The binder covers a mostly helical surface of a Fis family transcriptional regulator from Burkholderiaceae, where exposed hydrophobic side chains lie among polar and charged ones. The binder is a 67-residue miniprotein whose first two helices face this surface.

Target sequence: MPGKSRTRKHTPPAMSPLLRALTFSRAAHEPITQAMLLQCYTGLDAFRRGRGSRELFTTLERQLLIAEELCRLGYHPDDIADVQEAHAAMMHIDAAEKETGVWVMGDADYAWVCVAFKLFGRQLSVASLEGIAKAEARMVEGLLSAKRRIASAEVAT

Starting binder sequence: DLREEIIKRVKKLLKKSPKKNLIFILILVLNTVEQYLKSFGDDDDIEGIKKVQKKLRKILKKFLKKL

Predicted starting complex, target first:
């Protein structure tokens, strides 16, 4: 879900990474990180039951990208391959949906995404809100850079 | 069963959140639950999660009246 504010009354709450770090004290750390994990578990369950959606796919993929950036920042860095396997699993179900119109998460794909979200839970338990905000900012920067490369390639042809 | 885990986590979040931040946590959790429920139809067995949604809406409404 691109750009949604997390503080709006009747919309999905989408507090920016920087606002989240500035607004919440360390005493609010666990509720925030557990709310992030809740997004992972609800999305995963929906996909497992064949009730995935583009919106949920985007949500889960962004969480996996944050986990990958947390690895690069030193939070369980040796486990980055597990996150990359979960990205591959998500790409597999995305490709199947684009071909068939149906979101199918098979046993192998589900297992890899579970491994990555267990890792994410461990990362979130030790990362500060500032560290999490930095990881999210790096994820956003990476997505914007990828868009620029695609646009540049199209102009060059 | 991820549904039972989801319900358990929502209840824990509501109990553990500092009162100052509870409205923000409620909005985050309610949005997550409602996004999940949007993926299911009338034929799906989602009553446990719907009960959680109703409780969350009731709690949020009480907080908004105090503002």
């Amino acid at each position: 879900m691109p750009g949604k504010s997390r503080t709006r009354k009747h919309t999905p709450p989408a507090m920016s990474p920087l606002l989240r770090a500035l607004t919440f004290s360390r005493a609010a750390h666990e509720p925030i990180t557990q709310a992030m994990l809740l997004q992972c578990y609800t999305g995963l369950d929906a996909f497992r039951r064949g009730r995935g959606s583009r919106e949920l796919f985007t949500t889960l993929e962004r969480q996996l990208l944050i986990a990958e950036e947390l690895c690069r920042l030193g939070y369980h860095p040796d486990d980055i391959a597990d996150v990359q396997e979960a990205h591959a699993a998500m790409m597999h179900i995305d490709a199947a949906e684009k071909e068939t119109g149906v979101w199918v998460m098979g046993d192998a794909d589900y297992a890899w995404v579970c491994v990555a979200f267990k890792l994410f839970g461990r990362q979130l338990s030790v990362a500060s809100l500032e560290g999490i905000a930095k990881a999210e900012a790096r994820m956003v920067e990476g997505l914007l850079s990828a868009k620029r490369r695609i646009a540049s390639a199209e102009v060059a042809t | 069963d991820l549904r039972e885990e989801i319900i358990k986590r929502v209840k824990k979040l509501l109990k553990k959140s500092p009162k100052k931040n509870l409205i923000f946590i409620l909005i985050l959790v309610l949005n997550t639950v409602e996004q999940y429920l949007k993926s299911f139809g009338d034929d799906d067995d989602i009553e446990g999660i719907k009960k959680v949604q109703k409780k969350l809406r009731k709690i949020l409404k009480k907080f908004l009246k105090k503002l």

Every structure and binding outcome here is inferred by computation, and none is measured. Each trial mutates the best binder so far, called the parent, and is compared with it.

In trial 1, once p.Ile6Arg + p.Ile25Thr + p.Leu64Val is introduced, the design becomes a weaker predicted binder. Ile6, in helix 1, originally rests against target Leu38, Tyr41 and Thr42, and Ile25, in helix 2, against target Pro31. Leu64, in helix 3, has no regular target contact. The variant cannot be placed reliably. Charge and polarity may suit these greasy sites poorly, but the effects are inseparable, and the starting design stays.

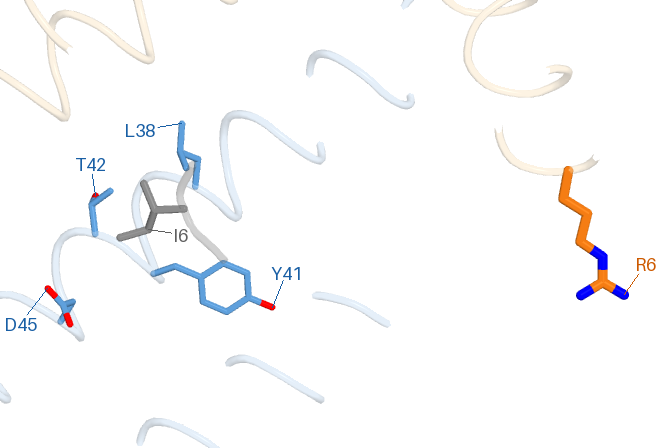
The p.Ile6Arg side chain (orange) is overlaid on the parent's pose with the old side chain (gray) and target Leu38, Tyr41, Thr42 and Asp45 (blue). Dashes in these pictures mark polar contacts in a single prediction; the text counts only contacts that most of the models share.

In trial 2, p.Leu2Asn + p.Val10Phe + p.Val29Trp falls below the parent in predicted binding. In the parent, Leu2 of helix 1 meets target Leu44 and Asp45, while Val10 (helix 1) and Val29 (helix 2) flank target Leu38. The variant's pose is uncertain. The aromatic rings may crowd Leu38, or asparagine may cover Leu44 poorly.

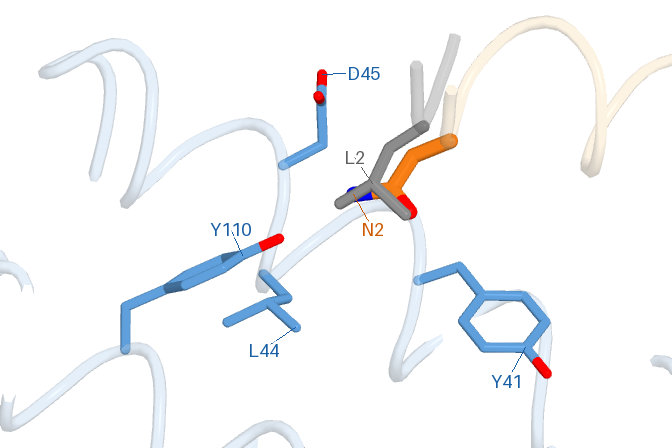
The p.Leu2Asn site is shown with target Tyr41, Leu44, Asp45 and Tyr110.

In trial 3, with p.Arg3Met, predicted binding suffers. Arg3, in helix 1, forms a salt bridge with target Asp45 and lies against the similarly charged target Arg49. Methionine yields no dependable pose, suggesting that the attraction lost outweighs any repulsion relieved.

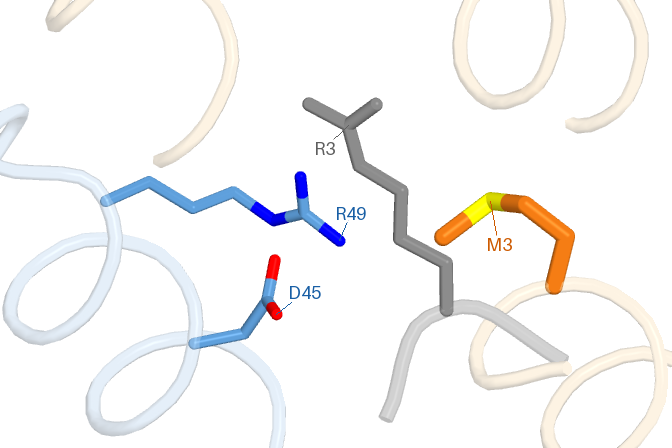
The p.Arg3Met mutation is overlaid on the parent's pose beside target Asp45 and Arg49.

In trial 4, the binder bearing p.Tyr36Arg is expected to engage the target far less tightly than the parent does. Tyr36, in helix 2, lies across target Thr42, Asp45 and Ala46 and hydrogen-bonds to Asp45. Arginine could in principle pair with that aspartate, yet no convincing pose emerges. The broad, rigid ring probably matters more here than an added positive charge.

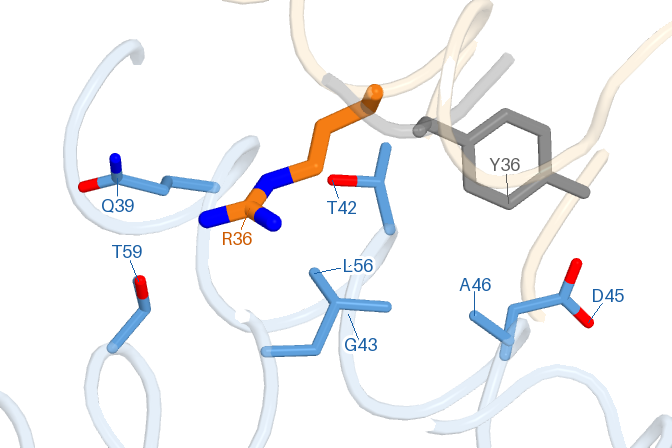
The p.Tyr36Arg site is shown with target Gln39, Thr42, Asp45, Ala46 and Leu56.

In trial 5, p.Ile6Phe + p.Ser17Ala + p.Leu28Val makes the design a much weaker predicted binder. The set enlarges Ile6, removes the hydroxyl from a loop serine that grazes target Pro31, and shortens the helix 2 leucine resting on target Ala35. With no reliable pose, crowding at position 6 and lost reach at position 28 are both possible causes.

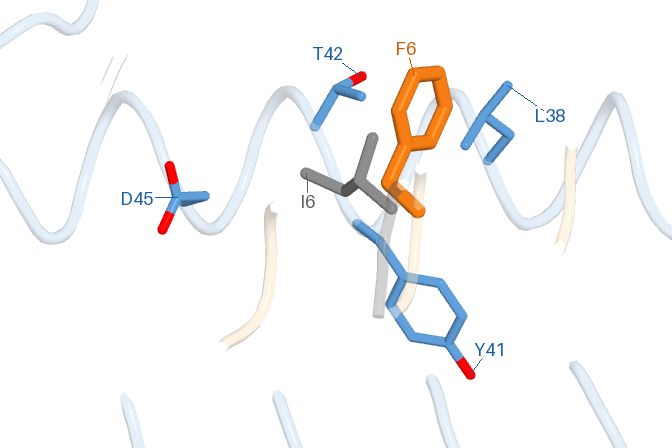
The p.Ile6Phe mutation is overlaid on the parent's pose among target Leu38, Tyr41, Thr42 and Asp45.

In trial 6, predictions place p.Ser17Phe above the parent, and it is carried forward. Whereas the serine brushes target Pro31, the phenylalanine has no consistent target contact. Elsewhere, binder Val29 shifts from target Leu38 to Ala35, binder Gln35 leaves target Glu55, and binder Ser39 loses its hydrogen bond to the backbone of target Arg51. These contacts do not explain the gain.

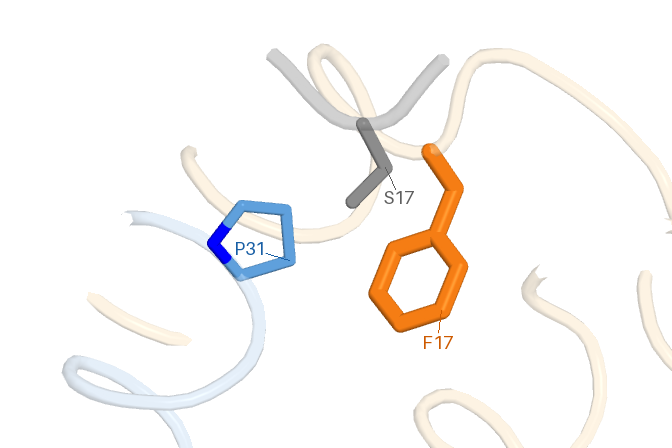
The p.Ser17Phe site is shown with target Pro31.

In trial 7, p.Arg9Lys lowers predicted binding. Arg9, in helix 1, hydrogen-bonds to target Gln34 and Tyr41 and lies against the tyrosine ring. Lysine keeps the Gln34 bond and touches target Leu38 and Tyr41, but no longer hydrogen-bonds to Tyr41. Since the charge is unchanged, arginine's advantage probably comes from its flat guanidinium group, which can bridge separate partners.

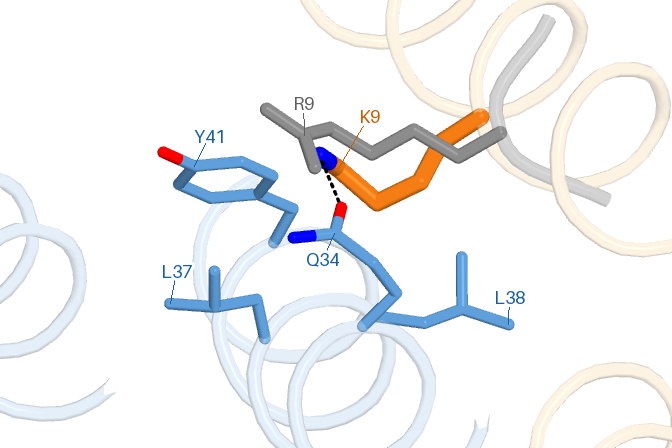
The p.Arg9Lys site is shown with target Gln34, Leu37, Leu38 and Tyr41.

In trial 8, the binder bearing p.Leu2Thr + p.Gln35Leu + p.Phe40Leu is predicted to hold the target far less tightly than the parent does. In the parent, Leu2 covers target Leu44 and Asp45, Gln35 of helix 2 meets target Leu56, and the loop residue Phe40 lies against target Ala46, Arg49 and Arg51. The variant has no trustworthy pose. Smaller side chains at positions 2 and 40 may leave this end of the interface poorly filled.

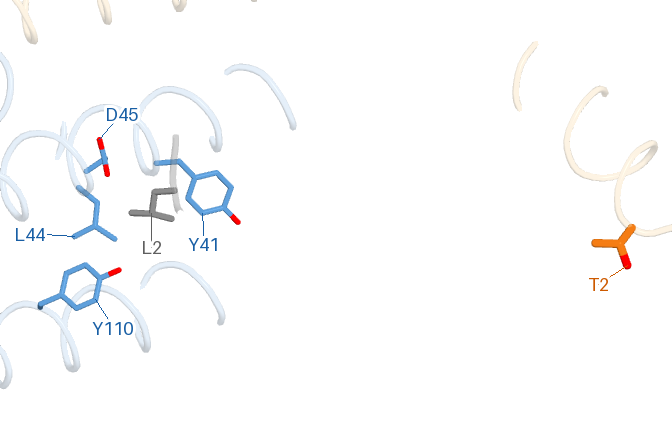
The p.Leu2Thr mutation is overlaid on the parent's pose beside target Tyr41, Leu44, Asp45 and Tyr110.

In trial 9, once p.Asp1Met + p.Phe24Pro + p.Gln35Leu is introduced, the design becomes a tighter predicted binder and the new parent. At the N-terminus, methionine gives up a salt bridge with target Arg49, which it only skims, but also removes a negative charge near target Asp45. Early in helix 2, Pro24 meets target Leu18, where phenylalanine had no lasting contact. Leu35 touches target Glu55 as well as Leu56, plausibly a better hydrophobic match than glutamine. Binder Leu28 also gains contact with target Leu18 and Ala35. No mutation can take sole credit, although the result shows that Leu35 can be accommodated.

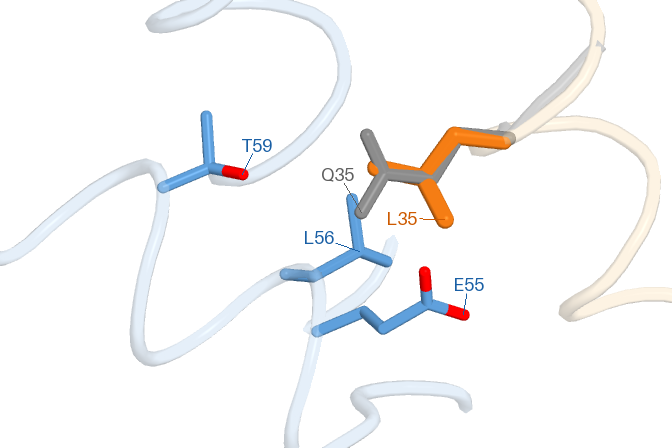
The p.Gln35Leu site is shown with target Glu55, Leu56 and Thr59.

In trial 10, p.Ile6Ala ranks below the parent in predicted binding. Isoleucine fills the space by target Leu38, Tyr41 and Thr42, whereas alanine scarcely reaches Leu38 and Thr42. Binder Thr32 also loses contact with target Thr42. The methyl group is probably too small to seat helix 1.

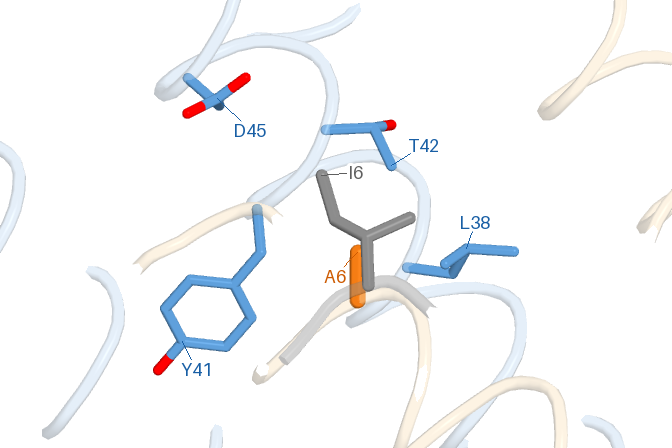
The p.Ile6Ala site is shown with target Leu38, Tyr41, Thr42 and Asp45.

In trial 11, with p.Leu28Met, predicted binding improves, and the mutation is retained. Leucine touches target Leu18 and Ala35. Methionine keeps Ala35 and exchanges Leu18 for target Met36 and Gln39. Its flexible, unbranched chain appears to follow the target helix better, even though binder Pro24 and Ile25 lose their contacts with target Leu18 and Leu22, respectively.

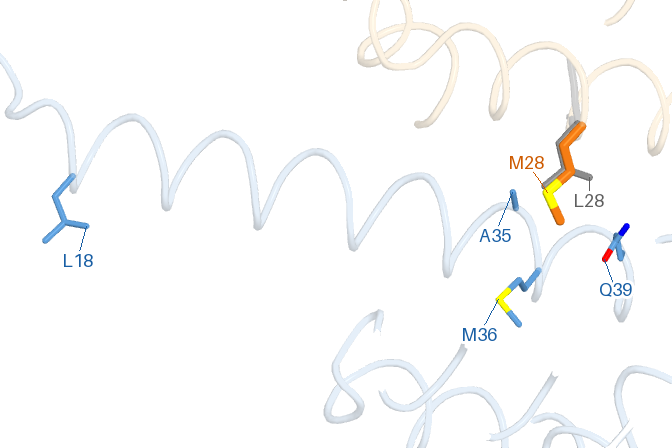
The p.Leu28Met site is shown with target Leu18, Ala35, Met36 and Gln39.

In trial 12, the binder bearing p.Ile6Val + p.Leu22Val + p.Leu35Gln is expected to engage the target far less tightly than the parent does. Ile6 at this stage meets target Tyr41, Thr42 and Asp45, and valine keeps only Thr42. Shortening the loop residue Leu22 removes its contact with target Pro31. Gln35 still touches target Leu56 and hydrogen-bonds to the backbone of target Glu55, but the salt bridge from binder Lys38 to Glu55 disappears. The new bond evidently fails to offset the scattered losses.

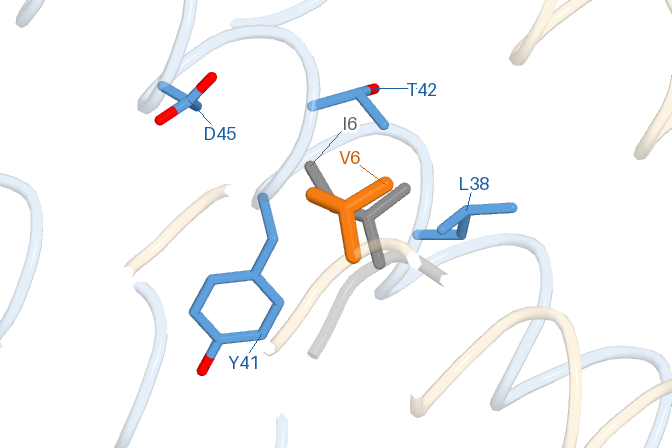
The p.Ile6Val site is shown with target Leu38, Tyr41, Thr42 and Asp45.

In trial 13, p.Ile6Val + p.Arg9Ile + p.Lys19Ala makes the design a much weaker predicted binder. Val6 here reaches target Leu38, Tyr41 and Thr42. Ile9 spreads over target Gln34, Leu37, Leu38 and Tyr41 but cannot make arginine's hydrogen bond to Gln34. Loop position 19 has no stable target contact in either form. Binder Met28 also pulls away from target Met36 and Gln39. Extra hydrophobic contact at position 9 seems insufficient to compensate.

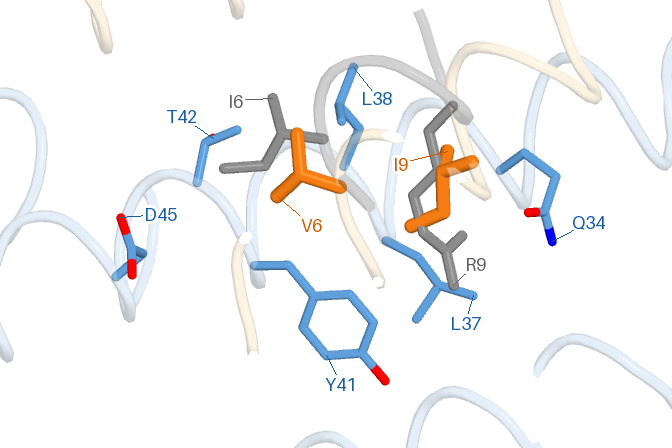
The p.Ile6Val and p.Arg9Ile sites are shown with target Gln34, Leu37, Leu38, Tyr41, Thr42 and Asp45.

In trial 14, predictions place p.Leu2Arg + p.Ile6Asn + p.Ser39Met far below the parent. Leu2 and Ile6 together cover target Tyr41, Thr42, Leu44 and Asp45, while Ser39, in helix 2, hydrogen-bonds to the backbone of target Arg51. The variant's placement is unreliable. Making the helix 1 pair polar and removing the serine hydroxyl could each contribute.

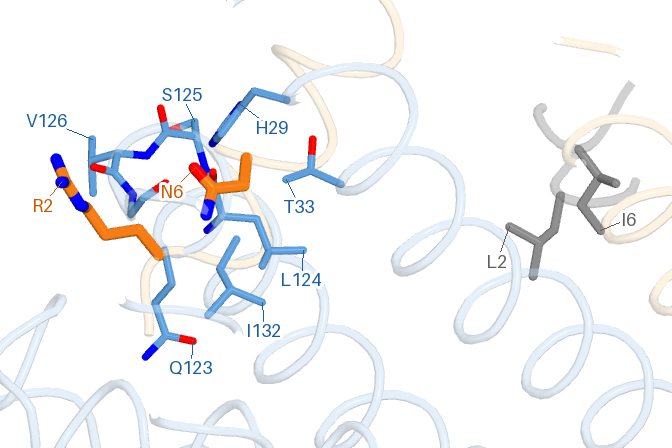
The p.Leu2Arg and p.Ile6Asn mutations are overlaid on the parent's pose, with target residues including His29, Thr33, Gln123 and Leu124 drawn.

In trial 15, p.Leu13Phe improves predicted binding and joins the parent. Leucine, in helix 1, touches target Pro31 and Gln34, while phenylalanine keeps only Pro31. However, binder Phe17 now settles against target Glu30 and Pro31. Aromatic rings pair well with proline, and the benefit may come from Phe13 helping to position its neighbor.

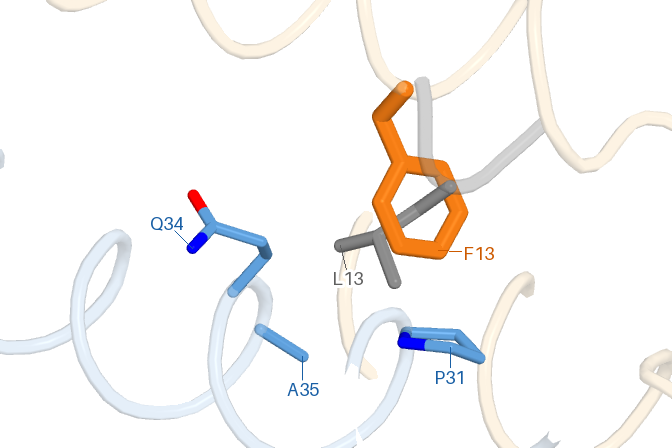
The p.Leu13Phe site is shown with target Pro31, Gln34 and Ala35.

In trial 16, the binder bearing p.Ile27Val is predicted to engage the target about as tightly as the parent does. Neither side chain at this helix 2 position has a persistent target contact, which likely explains the indifference. The parent keeps Ile27.

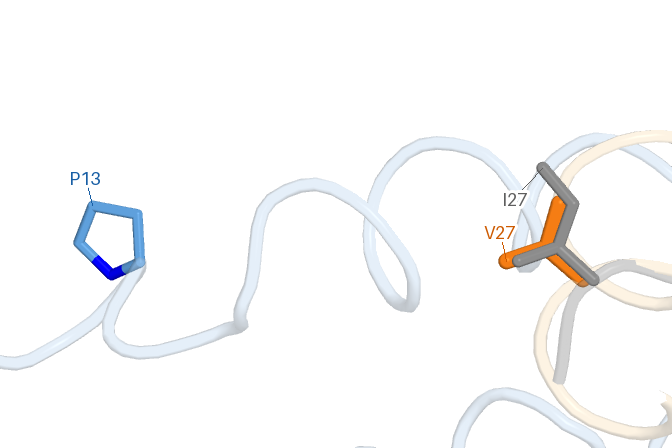
The p.Ile27Val site is shown with target Pro13.

In trial 17, once p.Arg3Phe + p.Met28Phe + p.Leu35Gln is introduced, the design becomes a much weaker predicted binder. Arg3 lies against target Arg49, whereas Phe3 only grazes Arg49 and Asp45. Phe28 keeps target Ala35 and Gln39 but misses Met36, and Gln35 keeps target Glu55 but misses Leu56. Binder Tyr36 gains a hydrogen bond to target Arg49, while the salt bridge from binder Lys38 to target Glu55 is lost. Poorer fit at several sites is a plausible cause.

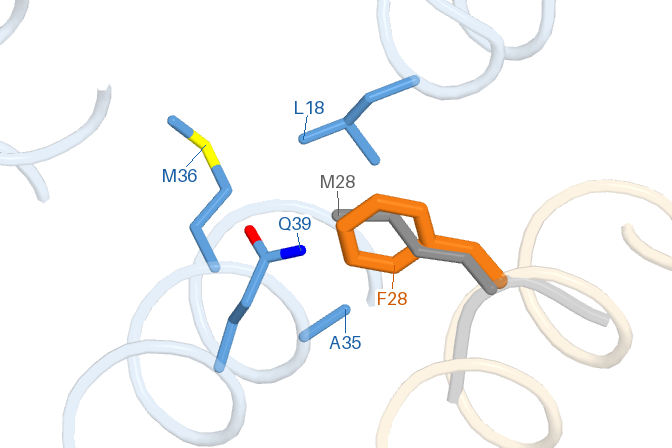
The p.Met28Phe site is shown with target Leu18, Ala35, Met36 and Gln39.

The best design is therefore the product of trial 15, carrying p.Asp1Met + p.Leu13Phe + p.Ser17Phe + p.Phe24Pro + p.Leu28Met + p.Gln35Leu. Its predicted binding is far better than that of the start, and its interface is modelled with confidence.

Final binder sequence: MLREEIIKRVKKFLKKFPKKNLIPILIMVLNTVELYLKSFGDDDDIEGIKKVQKKLRKILKKFLKKL

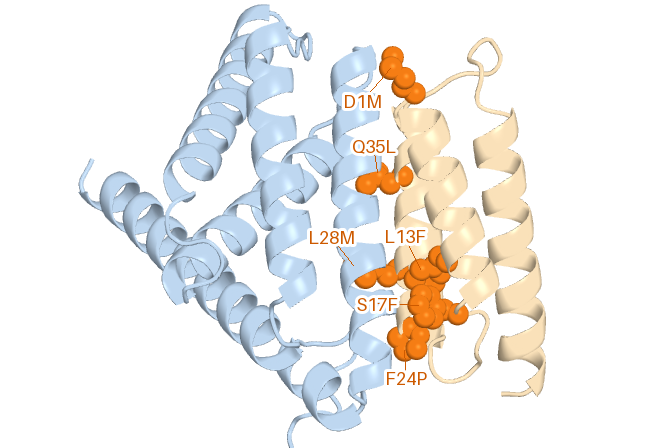
The whole final complex shows the target in pale blue, the binder in pale orange, and side chains that differ from the start as orange spheres.

For this target, the predictions favor a closely fitted hydrophobic core with well-placed polar partners around it. Single mutations give the clearest support for Ile6 against target Tyr41 and Thr42, Tyr36 across target Thr42, Asp45 and Ala46, and flexible Met28 along target Ala35, Met36 and Gln39. They also favor phenylalanine at binder positions 13 and 17 near target Pro31, Arg9 hydrogen-bonding to target Gln34, and Arg3, although its initial salt bridge does not persist. The evidence for binder Leu2, Leu35, Ser39 and Phe40 comes only from combined mutations. At the rim, binder Lys16, Lys38 and Asp44 pair with target Glu30, Glu55 and Arg51, respectively, though none is tested directly. The predictions argue against shrinking Ile6, exchanging the Tyr36 ring for arginine, or trading Arg3 for methionine or Arg9 for lysine, and less directly against polar residues at binder positions 2 and 6.